Mutations in a minibinder designed against limonene-1,2-epoxide hydrolase

Target, limonene-1,2-epoxide hydrolase: MTDAPTEIQAVTDFLEALEALDVDHALSFTAPGIVYQNVPLPPARGREAVERTLRAMARYGTGFEARVHHIAANGPVVLTERTDVLVAGPWRAEFWVCGTFEVHDGKITLWRDHFDWATLLAASARGVARAALTRLGR

Starting binder: DDDEVVLEALKGFAAFFLIMFLNFAEATGEKTKESDEKFKKFLVSFAKPFLGDNPELLEKFVDFIDDFFN

Co-folded model of the target and the binder:
């Protein structure tokens, strides 16, 4: 733990801050010029754009998990394999994500997630169906 | 009741995808009435099977989407 590369620690701390829904704390790990991308959509550029996204997610979301299965660094590049969970009231969707981060001077300069959008849409639909069926004791 | 839980779940679903849509619109510097309407139609089409024949629930869902765009 104390031996983890600085780059891995920055990403881990960032993900933990997101799980806490602590937007200010999460932003503290980001560089002003950070690039945030959900492939294949165009990236959002700059900390202000990331801030707007995170505050909107915290406003409408009620929970987030980033269950890291694997994390590894190659210099400034940090690769993660995760299961992410989105929660908004009774809606819950989980999906598999591979993310690439770049970290420079202890700050995240790139946050690029790769996931199957069809899988995310299907998980989202199951999240609605599951909420409707929770009352039946499934 | 069950209808309320379904509506709230659909709002959660819609919120996530609306946030992603707005990020795209901001990244491209473009947000139009046409693009908003196309995305709204997508969300409504996705939601209809869960809302059944209940026009009141559909209207509440549409209102949530419209408020998000304003």
């Amino acid at each position: 733990m104390t031996d983890a590369p600085t780059e891995i620690q920055a990403v881990t701390d960032f993900l933990e801050a997101l799980e806490a829904l602590d937007v200010d704390h999460a932003l503290s790990f980001t560089a002003p010029g950070i690039v945030y991308q959900n492939v294949p959509l165009p990236p959002a550029r700059g900390r202000e754009a990331v801030e707007r996204t995170l505050r909107a997610m915290a406003r409408y979301g009620t929970g987030f998990e980033a269950r890291v299965h694997h994390i590894a660094a190659n210099g400034p590049v940090v690769l993660t394999e995760r299961t992410d969970v989105l929660v908004a009231g009774p809606w819950r969707a989980e999906f598999w994500v591979c993310g690439t981060f770049e970290v420079h001077d202890g700050k995240i300069t790139l946050w690029r997630d790769h996931f199957d959008w069809a899988t995310l849409l299907a998980a989202s639909a199951r999240g609605v169906a599951r909420a409707a069926l929770t009352r039946l004791g499934r | 009741d069950d209808d309320e839980v379904v509506l709230e779940a659909l709002k959660g679903f819609a919120a996530f995808f609306l946030i992603m849509f707005l990020n795209f619109a901001e990244a491209t510097g473009e947000k139009t009435k046409e693009s908003d309407e196309k995305f709204k139609k997508f969300l409504v089409s996705f939601a209809k099977p869960f809302l059944g024949d209940n026009p009141e629930l559909l209207e509440k869902f549409v209102d949530f989407i419209d408020d998000f765009f304003n």

None of these binders has been made or tested, and all structures and binding effects are computed predictions.

Round 1. The starting binder, the first parent, receives D1Y and F46V. D1, at the N terminus, has no lasting target contact, while F46 in helix 2 rests on target A125. Introducing the pair is predicted to lower binding sharply. Y1 reaches target A132, but V46 leaves the interface, and binder F13 and F16 lose target L121 and M57, respectively. Lost aromatic bulk may loosen the packing, although the two effects cannot be separated. The parent is kept.

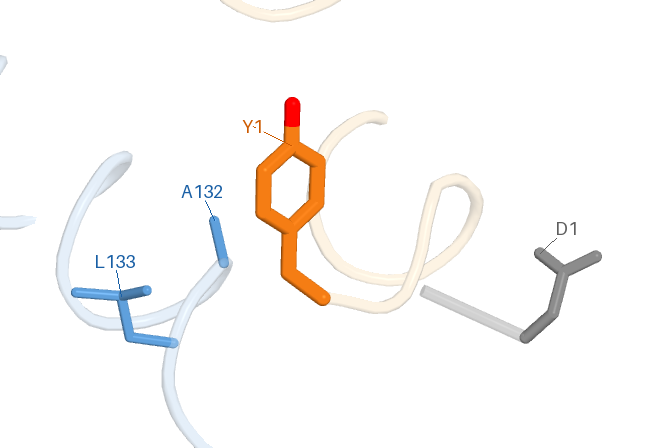
D1Y near target A132 and L133, with the old binder laid onto the new pose, the old side chain gray, the new one orange and target residues blue. Only one of the repeated predictions is pictured each time, with dashes for its possible hydrogen bonds; the text goes by what most predictions agree on, which may be fewer bonds.

Round 2. F46P replaces the same ring, which touches target A125, with proline. Following this mutation, the target is expected to be bound worse than by the parent. P46 makes no stable contact, and binder F16 and F50 lose target M57 and A129, respectively. Gains elsewhere, including a salt bridge from binder D67 to target R59, apparently cannot offset the missing ring, and proline may also strain the helix. The parent stands.

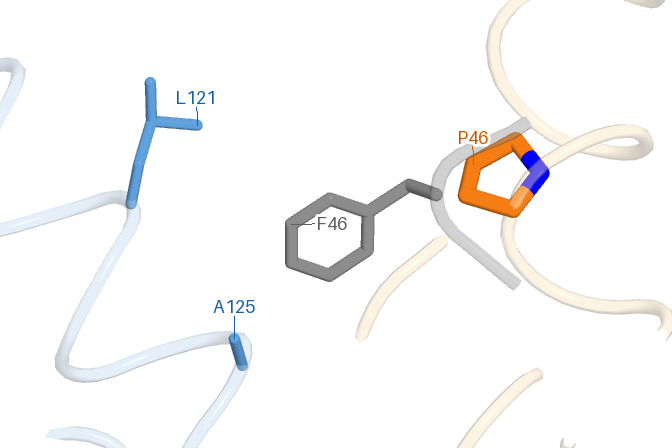
F46P with target L121 and A125.

Round 3. F17W enlarges a helix 1 residue that lies against target W117, L121 and S124. Its predicted effect on binding: a large improvement. W17 retains target W117 and L121, adds L120 and hydrogen bonds to S124. Nearby, binder F13 gains target A125 and V128, while binder A9 eases off V128. The indole probably suits this site because it offers both a broad nonpolar face and an NH for the serine. This design becomes the parent.

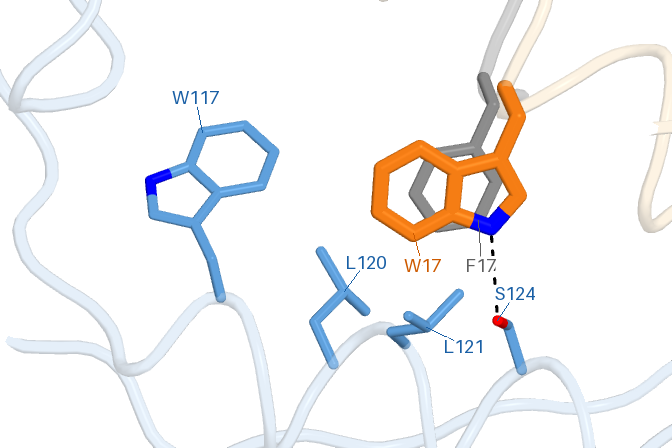
F17W with target W117, L120, L121 and S124.

Round 4. V6T and N23Q alter helix 1, where V6 contacts target A132 and N23 hydrogen bonds to target T53. Introducing both is predicted to leave binding about the same. T6 only grazes A132, while Q23 keeps the hydrogen bond and also leans on T53. Small gains and losses of packing elsewhere may cancel. Neither mutation is retained.

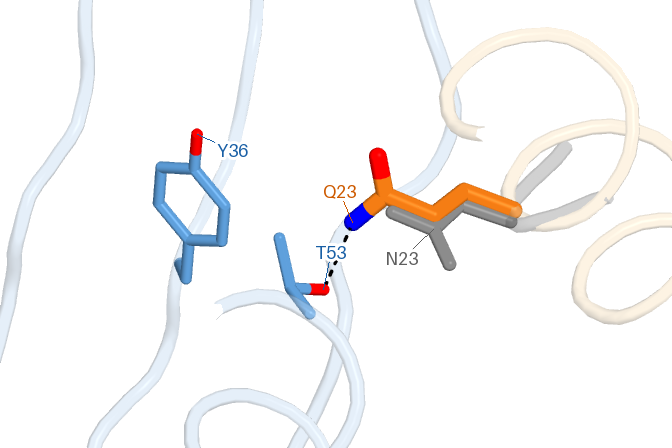
N23Q with target Y36 and T53.

Round 5. V6T is now paired with G12A, also in helix 1. V6 contacts target A132, and G12 scarcely reaches target A88 and W91. Following these mutations, the target is expected to be bound better than by the parent. T6 maintains the A132 contact, and the new methyl of A12 sits against W91. Alanine plausibly fills a small gap and steadies the helix, making it the likelier contributor, though it is not examined alone. Both mutations pass into the new parent.

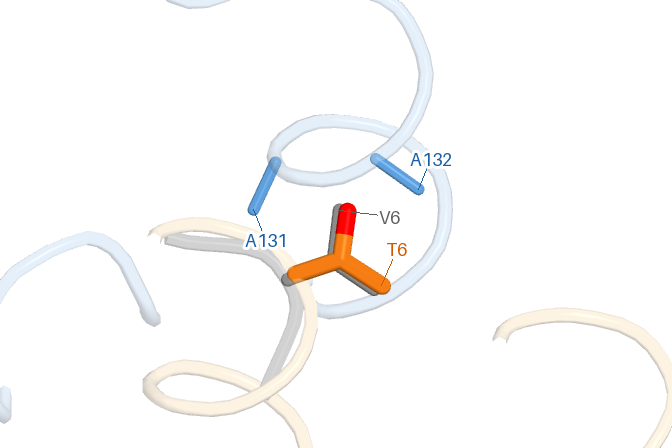
V6T with target A131 and A132.

Round 6. D2G removes an acidic side chain that brushes target R135 from the start of helix 1. Its computed effect on binding: probably a wash. G2 remains in marginal contact with R135, suggesting that the charge contributes little at this edge. The parent is unchanged.

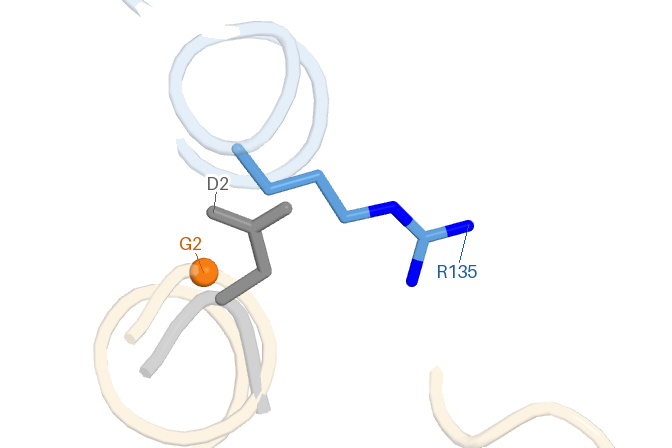
D2G with target R135.

Round 7. T6W puts a bulky ring system where threonine meets target A132. Introducing it is predicted to lower binding greatly. W6 spreads over target V128, A129 and A132, so the contacts alone do not explain the loss. One possibility is that it crowds a surface already served by binder L10 and F50. T6 stays.

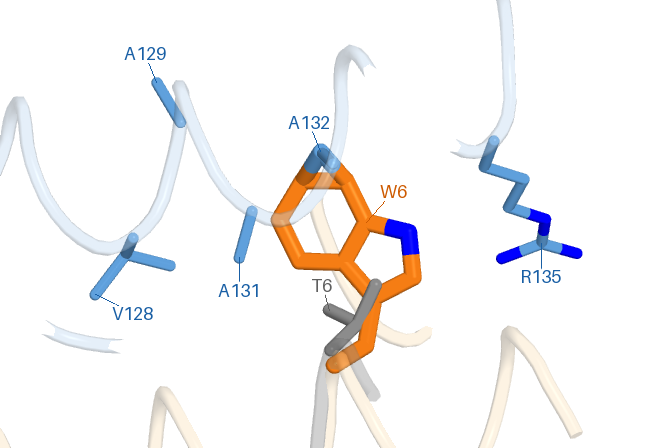
T6W with target V128, A129, A131, A132 and R135.

Round 8. D2G and N23Q are combined, changing the residues that skim target R135 and hydrogen bond to target T53. Following both, the target is expected to be bound about as well as by the parent. G2 still skims R135 and Q23 still bonds to T53, presumably because glutamine offers the same amide group as asparagine. The parent is kept.

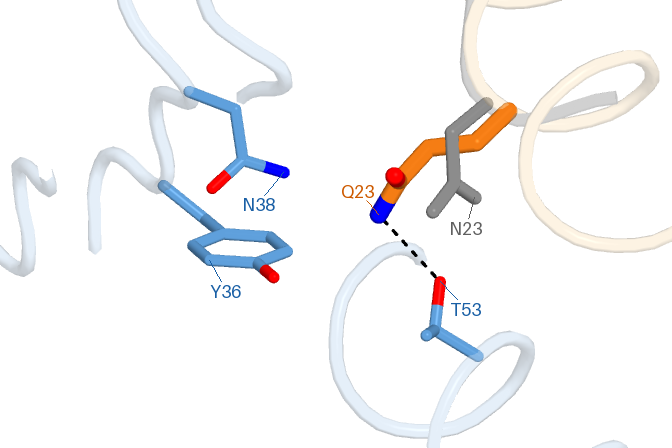
N23Q with target Y36, N38 and T53.

Round 9. D2G is joined by E26D in helix 1. In the parent, D2 lightly touches target R135, and E26 forms a salt bridge with target R52. The modelled effect on binding: little or no change. The light contact persists and D26 preserves the salt bridge, so R52 seems to accommodate either length of acid. Neither mutation is carried forward.

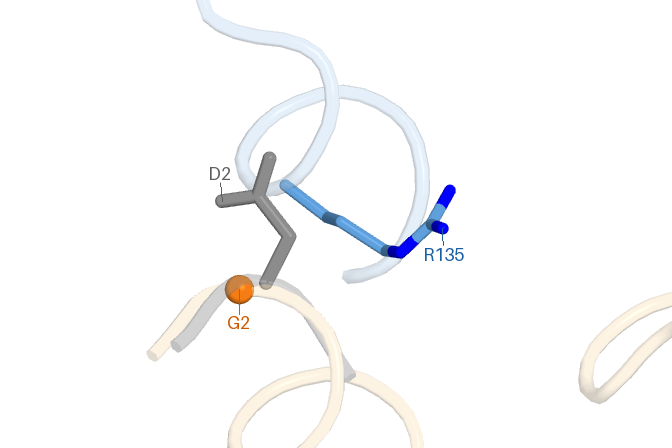
D2G beside target R135.

Round 10. M20L changes a helix 1 residue in glancing contact with target N38 and W117. Introducing it is predicted to lower binding. L20 actually settles against W117, so the contacts give no clear cause. Branched leucine may fit this space less comfortably than slender, flexible methionine. M20 is retained.

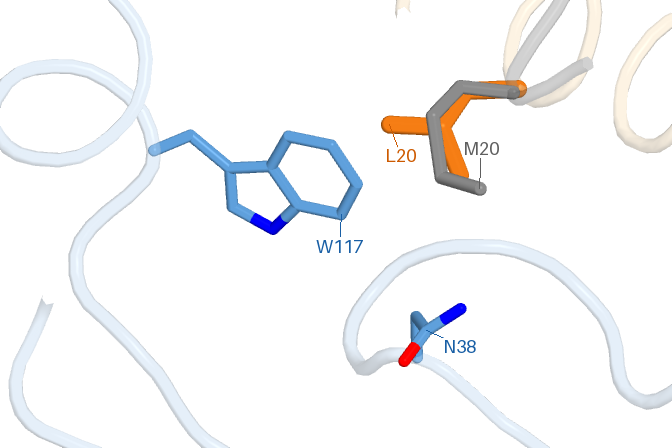
M20L with target N38 and W117.

Round 11. N23Q alone lengthens the amide side chain that hydrogen bonds to target T53. Following this mutation, predicted binding is on a par with the parent's. Q23 keeps the bond and adds packing against T53, which appears to be worth little. The parent stands.

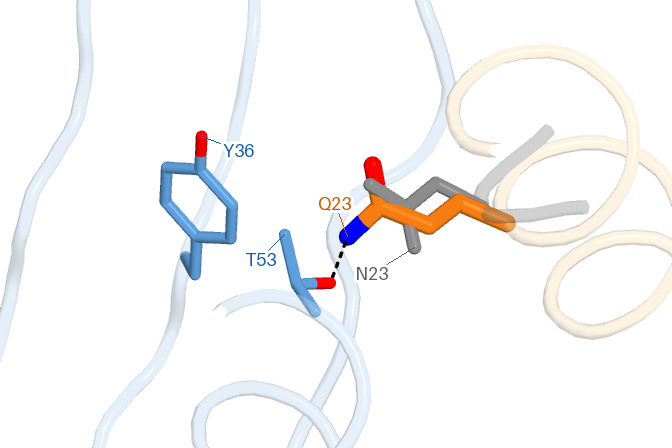
N23Q beside target Y36 and T53.

Round 12. F16V shrinks a helix 1 residue nestled among target L86, W91 and L120. Its predicted effect on binding: a severe impairment. V16 still meets L86 and W91 but no longer reaches L120. Contacts appear elsewhere, including binder A9 with target W91 and binder D67 with target R59, yet valine probably leaves this hydrophobic pocket underfilled. F16 stays.

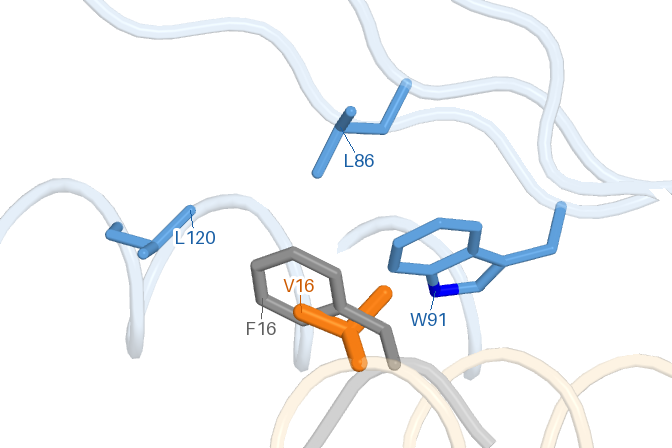
F16V with target L86, W91 and L120.

Round 13. N23M and E26D alter the binder's hydrogen-bond partner for target T53 and its salt-bridge partner for target R52. Introducing them is expected to leave binding essentially intact. M23 trades the hydrogen bond for packing against target Y36, D26 keeps the salt bridge, and binder D2 picks up target R138. The bond to T53 thus seems replaceable, at least when another contact takes over. The parent is unchanged.

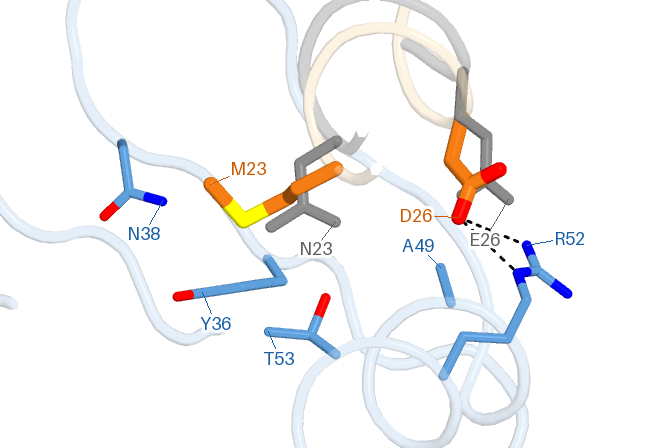
N23M and E26D with target Y36, N38, A49, R52 and T53.

Round 14. A9F and M20H are made together in helix 1. A9 sits just within reach of target P90, W91, V128 and A131, and M20 grazes target N38 and W117. Following these mutations, the target is predicted to be bound far worse than by the parent. The binder cannot be placed reliably, so the new contacts are unknown. Phenylalanine may overfill the space around position 9, or histidine may be too polar or rigid beside W117. Both are discarded.

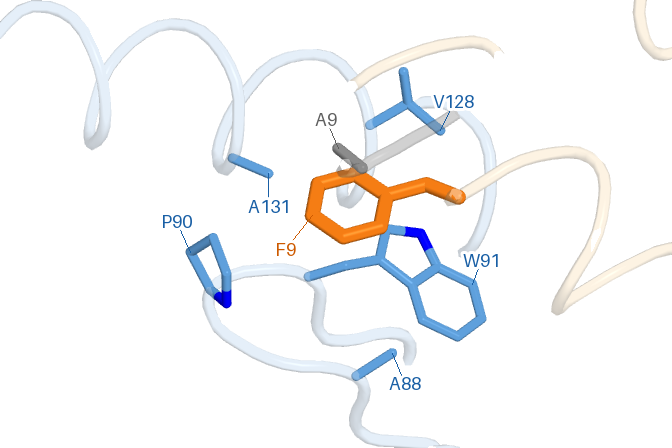
A9F with target A88, P90, W91, V128 and A131.

Round 15. M20L is paired with T28E, farther along helix 1. M20 lies loosely by target N38 and W117, and T28 rests on target P42. The computed effect on binding: a probable impairment. L20 presses on W117, and E28 maintains the P42 contact. The result resembles round 10, so leucine could account for it without any cost from glutamate. The parent is kept.

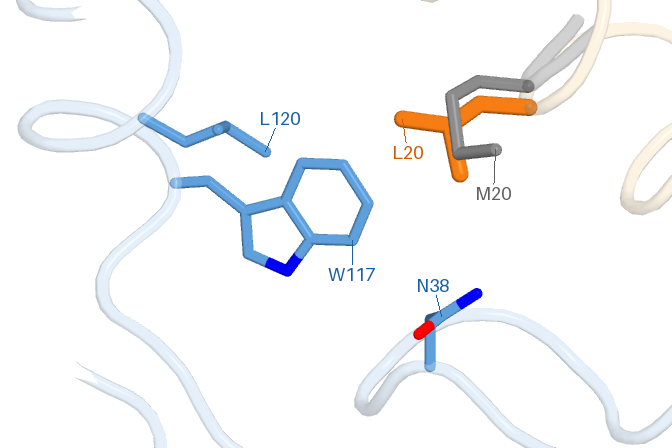
M20L with target N38, W117 and L120.

Round 16. F46V is made alone, in a parent whose F46 covers target A125 and V128. Introducing it is predicted to weaken binding. V46 holds neither contact. Valine and proline both fall short here, which points to the missing ring as the shared cause. The steeper drop in round 1 may reflect D1Y, although the parents differ. F46 is retained.

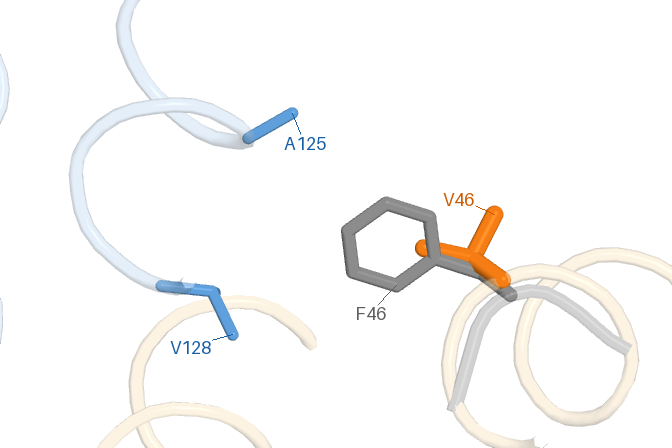
F46V with target A125 and V128.

Round 17. W17Y replaces the indole that contacts target W117, L120 and L121 and hydrogen bonds to target S124. Following this mutation, the target is expected to be bound less well than by the parent. Y17 touches L121 and S124 and still makes the hydrogen bond, but loses W117 and L120. Since both phenylalanine and tyrosine trail tryptophan, its wider ring surface probably matters beyond the bond alone. W17 stays.

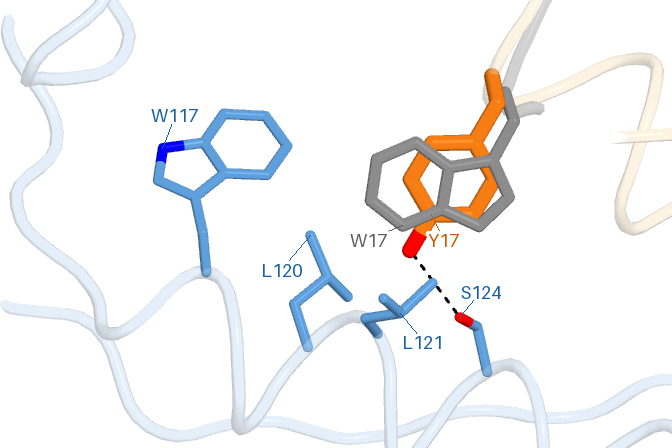
W17Y with target W117, L120, L121 and S124.

The best design overall comes from round 5 and carries V6T, G12A and F17W. Its interface is modelled with confidence, and it is predicted to bind far better than the starting binder.

Final binder: DDDEVTLEALKAFAAFWLIMFLNFAEATGEKTKESDEKFKKFLVSFAKPFLGDNPELLEKFVDFIDDFFN

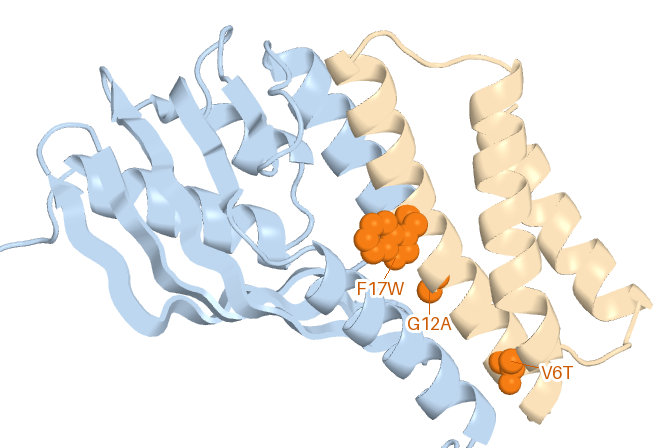
The final complex, with the target pale blue, the binder pale orange and the side chains from V6T, G12A and F17W as orange spheres.

Against this target, the predictions favor a helix bearing large aromatic side chains, flanked by small ones. Binder position 17 does best with tryptophan, which spans target W117, L120 and L121 and bonds to S124. Binder F16 fills the space among target L86, W91 and L120, and binder F46 covers target A125 and V128 from helix 2. Binder F13, I19, F50, F64 and F68 extend the modelled hydrophobic surface but are not varied. Small residues are favored facing target A132 and W91, where binder T6 and A12 help as a pair.

The polar edges appear more tolerant: binder position 2 accepts glycine, position 23 glutamine or methionine, and position 26 either acid opposite target R52. The predictions disfavor shrinking binder F16, W17 or F46, placing tryptophan at position 6, exchanging M20 for leucine, and combining A9F with M20H.